Side-chain replacements in a nanobody designed against holo-ACP synthase

The starting design was a 119-residue nanobody (VHH) that sat against helices and loops of holo-ACP synthase from Streptomycetaceae, using its three binding loops (CDR1, CDR2 and CDR3) and part of its framework. All structures and binding effects reported here were inferred by computation, not observed.

Target sequence: MTSVPDADADAEAAEGQSLRAMLAGLVGADPGGPLEPLVGLDLVHVPRVRRLVEQHGPRWLADHFSERERAELSVVRGGRAATVAGRLAAKEAFIKLLAPTDRLVLTRDIEVLRAPGGTPVAHPRASALRELRRRGVGRWSLSITHEGDWAVAVAVGCRPAPPLSPPSP

Starting nanobody sequence: EVQLLESGGGEVQPGGSLRLSCAASGFTFSDSIMSWYRQAPGKQREWVSVIFLSGDTRYAESVKGRFTISRDNAKNTLYLQMSSLRAEDTAVYYCAKEGPGYDDDADYWGQGTLVTVKP

Backbone model:
């Protein structure tokens, strides 16, 4: 009998994945000049996600998740609402990182899929990719965790820092 | 083939109202996220409003409280009710089908309908 791996257990078994390693990779890597870090954070209440799925069914999932994401979610055994909430939190954190002003960025345009080894990875496209290009963000990473009824996600990214203004004489 | 046909544009006095319609065909309308965009003369096209499959709506800050997006899935029609119109609302308004594409804009656009708010 082969079970689908538990996302929490897989994260615990994946040595070396940490918020510290993610941040170090983003802020220390550019020999071409200083980087500006960008951060987004979001929390999603798991029971709220459960209610939204119950009330709106597949339409709510299609608003927020691509076909690839929904296929991946459809094979999750146990804790599906928590998994959906975590991925939604990651998408919302990524949008906060981009901080669009009067521009549409769709959550389903930020695909969150598991890499080999279980790590969540953002694959921005369409509206999200347009905002990444506009803002000059070239690298990003996600972290998702759960506590009680909450899913929490952090999105970090970086871009070249703008030049400092010279001080007035 | 995807077709989007806007109508309902015209001239209106400041403070007036218009209702735009967009007739859609060539795709499953009820499964699509639909949007309105606008382009004023000499400006870049900007997003106005979106309606999701669930019925949730969002608005650009410049139109919030004055514009209402809605859809009729039985008629394959998208609407934009505009009220309290201002001179800065003068633009060509475009109906759009949002999609998973990798281009810089929505997947498909209509030809647009002109709204002119007289000074």
């Amino acid at each position: 009998m082969t079970s689908v791996p538990d996302a929490d257990a897989d994260a615990e078994a994946a040595e070396g994945q940490s918020l510290r390693a993610m941040l170090a990779g983003l802020v220390g890597a550019d020999p071409g000049g200083p980087l500006e870090p960008l951060v987004g954070l979001d929390l999603v209440h798991v029971p709220r996600v459960r209610r939204l799925v119950e009330q709106h069914g597949p339409r709510w999932l299609a608003d927020h998740f691509s076909e690839r994401e929904r296929a991946e979610l459809s094979v999750v055994r146990g804790g599906r609402a928590a998994t959906v909430a975590g991925r939604l939190a990651a998408k919302e954190a990524f949008i906060k990182l981009l901080a669009p002003t009067d521009r549409l960025v769709l959550t389903r345009d930020i695909e969150v899929l598991r890499a080999p080894g279980g790590t969540p990875v953002a694959h921005p496209r369409a509206s999200a990719l347009r905002e990444l290009r506009r803002r000059g963000v070239g690298r990003w990473s996600l972290s998702i965790t759960h506590e009680g009824d909450w899913a929490v996600a952090v999105a970090v990214g970086c871009r070249p820092a703008p030049p400092l203004s010279p001080p007035s004489p | 083939e995807v077709q989007l046909l806007e109508s309902g544009g015209g001239e209106v006095q400041p403070g007036g109202s218009l209702r735009l319609s967009c007739a859609a065909s060539g795709f499953t309308f009820s499964d699509s996220i639909m949007s309105w965009y606008r382009q004023a003369p000499g400006k870049q096209r900007e997003w106005v409003s979106v309606i999701f499959l669930s019925g949730d709506t969002r608005y650009a800050e410049s139109v919030k409280g004055r514009f209402t997006i809605s859809r009729d899935n039985a008629k394959n029609t998208l609407y934009l009710q505009m009220s309290s119109l201002r001179a800065e609302d003068t633009a060509v308004y475009y109906c759009a089908k949002e999609g998973p594409g990798y281009d810089d804009d929505a997947d498909y656009w209509g030809q647009g309908t002109l709204v002119t708010v007289k000074p």

Residues are numbered sequentially along each chain, not by an antibody scheme. The binder's Trp47, Val50 and Glu98 lay against a target loop bearing Asp102, Arg103, Leu104 and Leu106. Binder Ile33 and Phe52 spanned target Leu106 and Asp63, with Ile33 also reaching target Arg108. Hydrogen bonds joined binder Leu53 and Ser54 to target Asp63, and binder Ser30 to target Arg59, while binder Asp104 formed a salt bridge with target Arg133. This design was the first baseline, the best design so far, on which each candidate was built and against which it was judged.

The first candidate changed leucine 53 to histidine, aspartate 103 to tyrosine and aspartate 105 to tyrosine, and was predicted to bind far worse. His53 rested on target His56 and Arg59 but lacked the backbone hydrogen bond to target Asp63, and neither tyrosine found a firm contact. The nanobody shifted, and its Ile33 left target Leu106 and Arg108. No single replacement could be blamed.

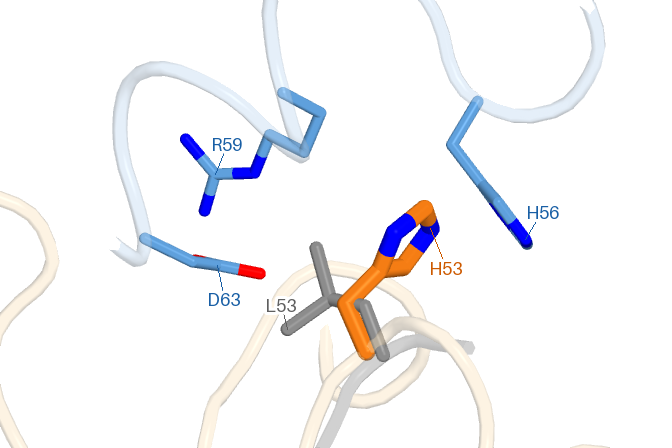
Leucine 53 (gray) to histidine (orange) beside target His56, Arg59 and Asp63 (blue), with the old binder laid onto the new pose. Dashes in these pictures mark polar contacts in a single prediction; the text follows the consensus of the predictions, so the two can differ.

Changing serine 35 to lysine, valine 50 to threonine and serine 54 to lysine made the nanobody far less likely to bind, by the model. It could not be placed reliably, so its contacts were unknown. Ser35 and Val50 had faced target Leu104, a nonpolar side chain that may tolerate charged or polar neighbors poorly, and Ser54 had hydrogen-bonded to target Asp63.

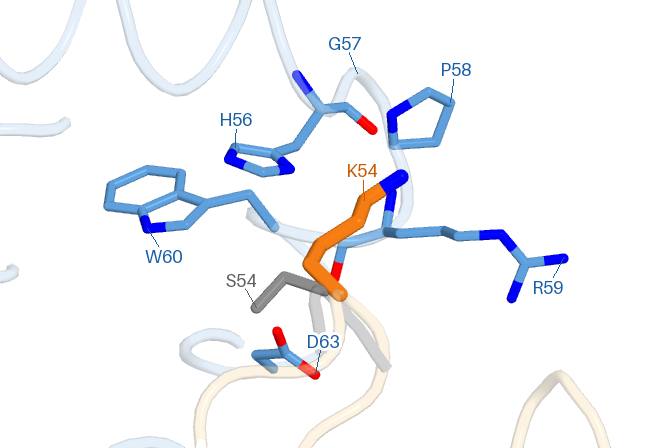
Serine 54 to lysine near target His56, Arg59, Trp60 and Asp63, with the candidate laid onto the earlier design's pose.

With glutamate 98 changed to tyrosine, the design was predicted to bind about as well, and the baseline stood. Both side chains lay against target Leu104 and Leu106, suggesting that this CDR3 position did not need its charge. A new backbone hydrogen bond between binder Gly99 and target Arg108 brought no evident benefit.

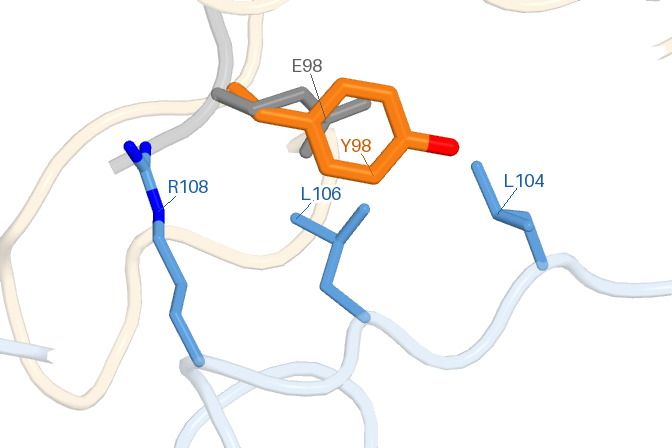
Glutamate 98 to tyrosine, with target Leu104, Leu106 and Arg108.

The replacement of serine 54 by isoleucine was predicted to bind better. This CDR2 residue gave up its side-chain hydrogen bond to target Asp63, kept the backbone one, and now nestled against target His56, Arg59 and Trp60. Covering those rings and the arginine's hydrocarbon stem was probably worth more than the lost bond. Binder Ala60 also met target Asp102, and binder Gly99 bonded to target Arg108. Ile54 entered the baseline.

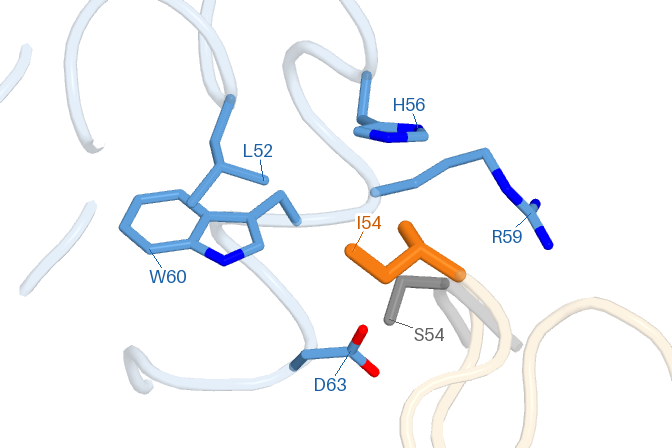
Serine 54 to isoleucine among target Leu52, His56, Arg59, Trp60 and Asp63.

A change of isoleucine 33 to arginine left the candidate far less likely to bind, by the model. Isoleucine had leaned on target Leu106 and Arg108. Arginine still reached the leucine but brought its positive charge close to that of target Arg108, making repulsion a plausible cause. Binder Ile54 also lost its backbone hydrogen bond to target Asp63.

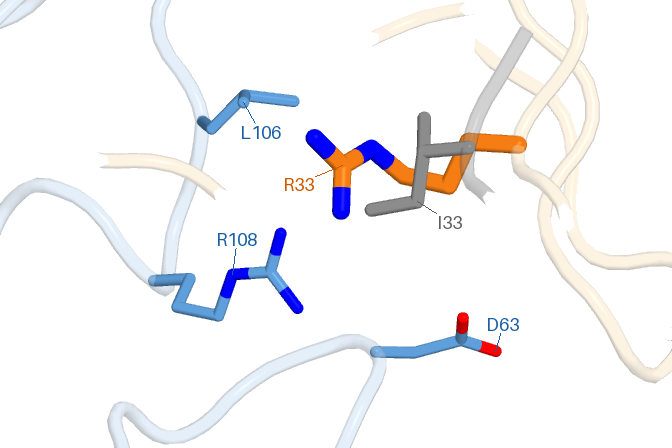
Isoleucine 33 to arginine, with target Asp63, Leu106 and Arg108.

The candidate that changed aspartate 105 to tryptophan was about as likely to bind as the baseline, by the model. The aspartate had no stable partner, whereas the tryptophan lay against target Arg130. Extra contact in this part of CDR3 apparently added little, and the replacement was not kept.

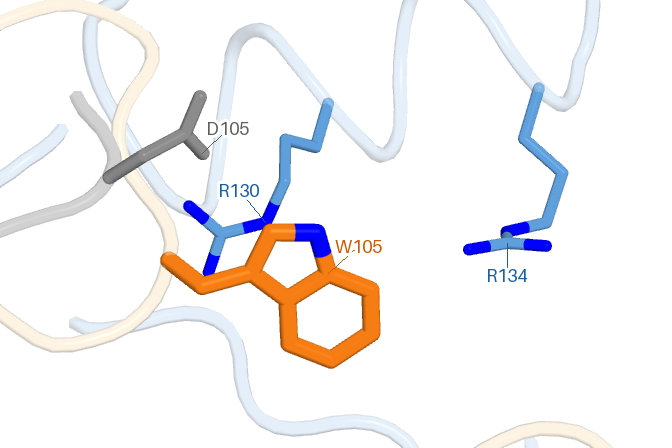
Aspartate 105 to tryptophan near target Arg130 and Arg134.

Three replacements together, isoleucine 33 to tyrosine, isoleucine 54 to leucine and tyrosine 102 to phenylalanine, gave a design predicted to bind far worse. No dependable arrangement of the complex emerged. Tyrosine may have been too bulky for the place Ile33 held beside target Leu106 and Arg108, but the other replacements also altered contacting residues, including Tyr102, which had rested on target Glu67.

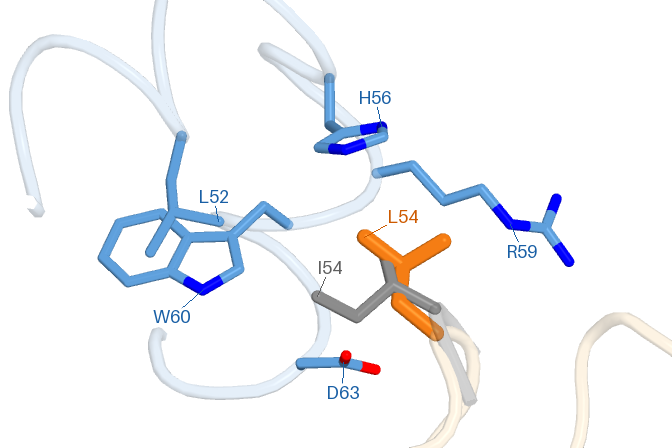
Isoleucine 54 to leucine, with target Leu52, His56, Arg59, Trp60 and Asp63.

Another candidate changed phenylalanine 52 to valine, glutamate 98 to glutamine and aspartate 103 to asparagine, and was predicted to bind worse. Val52 stayed on target Asp63 and Gln98 on target Leu104, but both positions lost target Leu106. Asn103 only grazed the target. Uncovering the leucine probably cost more than new polar contacts elsewhere returned, although the replacements were not separated.

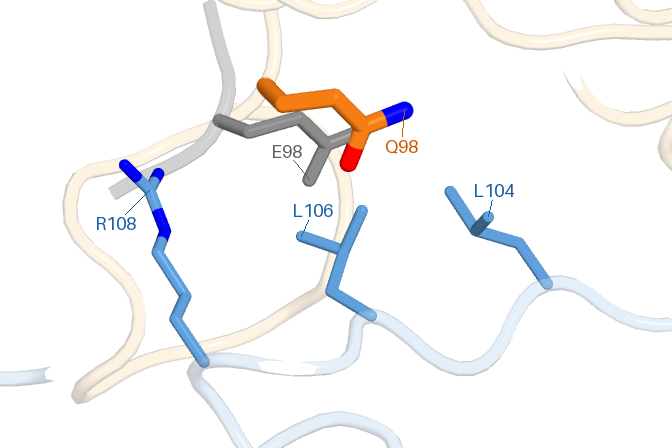
Glutamate 98 to glutamine beside target Leu104, Leu106 and Arg108.

When isoleucine 54 was changed to tyrosine, the nanobody was far less likely to bind, by the model. The ring still touched target His56, Arg59 and Trp60, but the backbone hydrogen bond to target Asp63 disappeared. Farther away, binder Ile33 left target Arg108, and binder Glu61 lost a backbone bond to target Asp102. The site seemed unable to take so large a side chain without disturbing the wider interface.

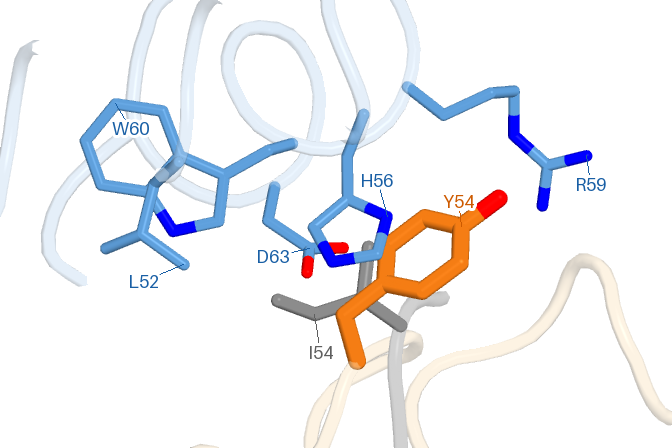
Isoleucine 54 to tyrosine among target Leu52, His56, Arg59, Trp60 and Asp63.

In CDR3, changing glutamate 98 to tyrosine, proline 100 to threonine and tyrosine 102 to arginine produced a candidate predicted to bind better. Arg102 formed a salt bridge with target Glu67, where tyrosine had only rested. Tyr98 retained target Leu104 and Leu106, and Thr100 brushed target Arg108 and Arg125. Since Tyr98 alone had been neutral earlier, the charge pair was a reasonable explanation, but its effect could not be separated from the removal of proline. All three replacements were carried forward.

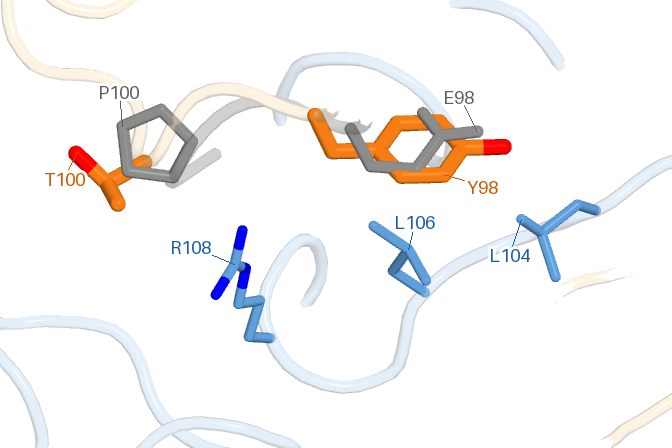
Glutamate 98 to tyrosine and proline 100 to threonine, with target Leu104, Leu106 and Arg108.

Changing valine 50 to alanine made the design less likely to bind, by the model. Valine had pressed against target Leu104, which the shorter alanine scarcely reached. The loss of nonpolar packing was the probable cause, and a new salt bridge between binder Asp107 and target Arg130 did not make up for it.

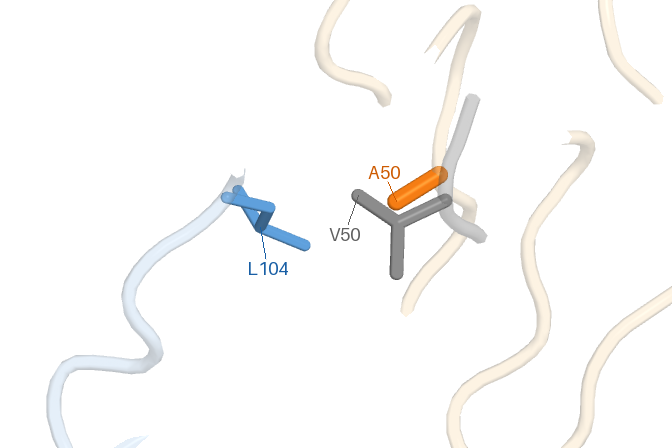
Valine 50 to alanine beside target Leu104.

With alanine 106 changed to isoleucine, the candidate was predicted to bind better. Neither side chain held a lasting contact with the target, so the effect appeared indirect, perhaps through the shape of CDR3. Binder Arg102 gained a backbone hydrogen bond to target Glu67, and binder Asp104 gained both packing and a backbone bond with target Arg108. In exchange, binder Ile33 lost target Asp63 and Leu106, and binder Tyr98 lost target Leu104. This candidate became the baseline.

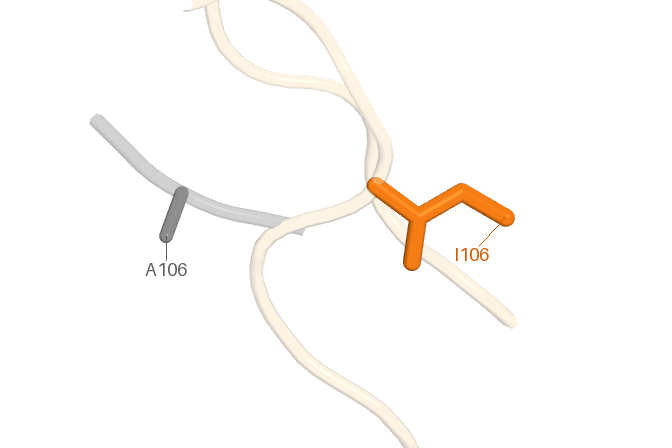
Alanine 106 to isoleucine, with the old binder laid onto the new pose and no target residue near enough to draw.

A change of serine 30 to glutamine was predicted to bind neither better nor worse, and was not retained. Both CDR1 residues made the same backbone hydrogen bond to target Arg59, which suggested that the side chain mattered little.

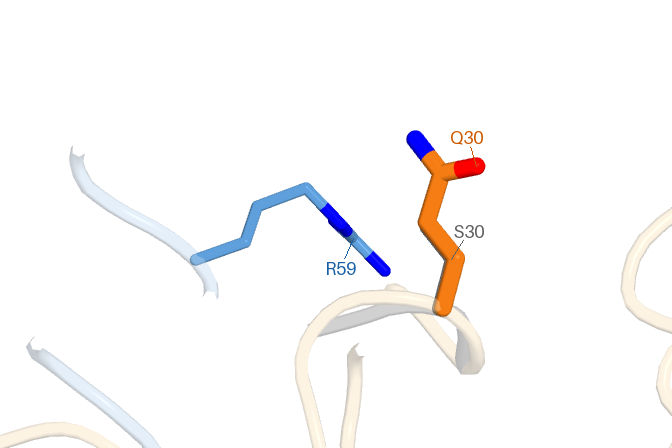
Serine 30 to glutamine beside target Arg59.

The candidate that changed phenylalanine 52 to isoleucine was far less likely to bind, by the model. Like valine before it, isoleucine touched target Asp63 but not target Leu106. The contacts recently gained by binder Arg102 and Asp104 also vanished. Nonpolar character alone was apparently insufficient here, and the reach of the aromatic ring probably let it span both target residues.

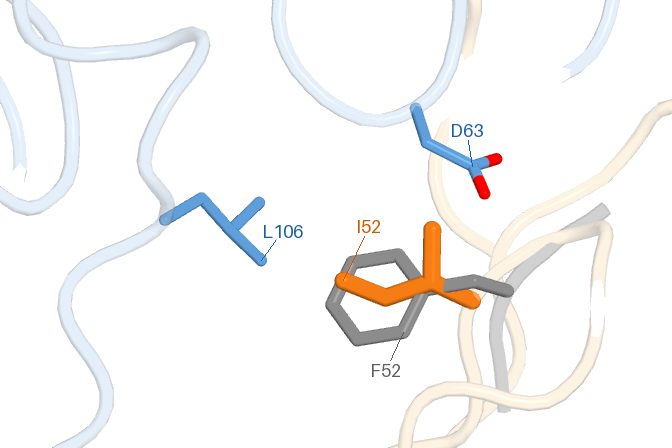
Phenylalanine 52 to isoleucine, with target Asp63 and Leu106.

Changing tyrosine 98 to asparagine gave a design predicted to bind worse. Asparagine still met target Leu106, so its own contacts did not explain the result. However, binder Arg102 lost its backbone bond to target Glu67, and binder Asp104 lost its packing and backbone bond with target Arg108. Being shorter than either glutamate or tyrosine, asparagine may have supported CDR3 less well.

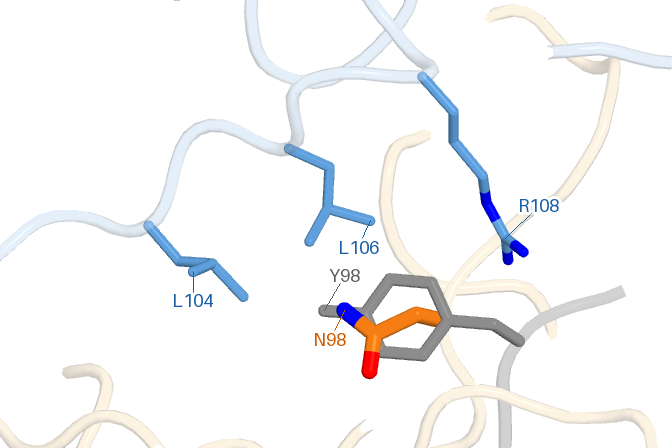
Tyrosine 98 to asparagine near target Leu104, Leu106 and Arg108.

A candidate combining serine 32 to alanine, isoleucine 54 to leucine and arginine 102 to tyrosine was predicted to bind far worse. Position 32 remained without a stable partner, and Leu54 reproduced the contacts of isoleucine. Tyr102 lacked the salt bridge to target Glu67 and lay instead by target Arg125, Ala126 and Leu129, while binder Asp104 lost its packing and backbone bond with target Arg108. The contacts pointed to position 102, but Leu54 had also appeared in an earlier poor candidate and could not be cleared.

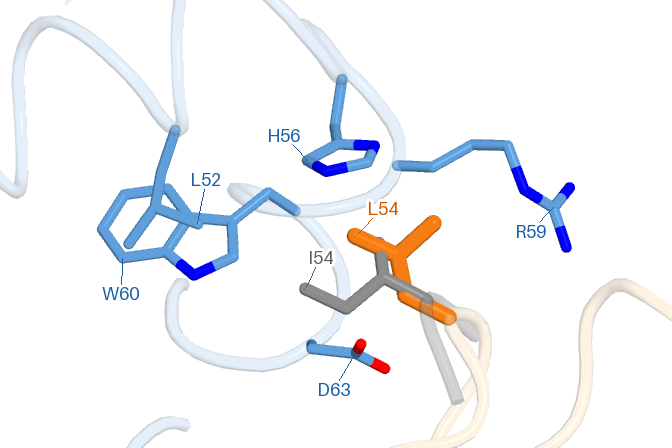
Isoleucine 54 to leucine beside target Leu52, His56, Arg59, Trp60 and Asp63.

The best design overall carried five replacements: serine 54 to isoleucine, glutamate 98 to tyrosine, proline 100 to threonine, tyrosine 102 to arginine and alanine 106 to isoleucine. It was predicted to bind far better than the starting design, and its interface was modelled with confidence.

Final nanobody sequence: EVQLLESGGGEVQPGGSLRLSCAASGFTFSDSIMSWYRQAPGKQREWVSVIFLIGDTRYAESVKGRFTISRDNAKNTLYLQMSSLRAEDTAVYYCAKYGTGRDDDIDYWGQGTLVTVKP

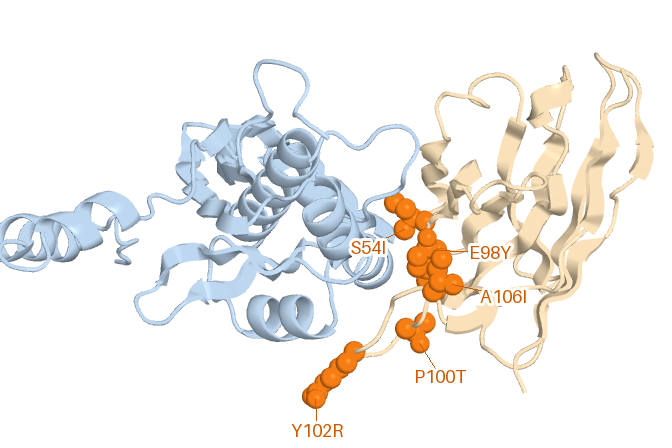
The whole final complex, with the target pale blue, the binder pale orange and the side chains that differ from the start as orange spheres.

Against this target, the predictions favored a closely fitted nonpolar center. On the binder, that meant isoleucine at 54 against target His56, Arg59 and Trp60, phenylalanine at 52 across target Asp63 and Leu106, valine at 50 on target Leu104, and isoleucine at 33 beside target Arg108. Backbone hydrogen bonds from CDR2 to target Asp63 accompanied this packing. In CDR3, they favored glutamate or tyrosine at 98, with asparagine faring worse than tyrosine, and isoleucine at 106, outside the contact surface. They also favored arginine at 102 facing target Glu67, although it was never tested alone. Binder Asp31, Asp104 and Asp105 completed the interface by pairing with target arginines.

The predictions disfavored a positive charge at binder position 33, smaller side chains at 50 or 52, and a bulky ring at 54. Added contacts were not reliable gains: a salt bridge between binder Arg58 and target Glu92 arose repeatedly, but only in candidates predicted to bind worse. The favored designs kept the CDR2 packing and its backbone bonds intact while CDR3 engaged target Glu67 and Arg108.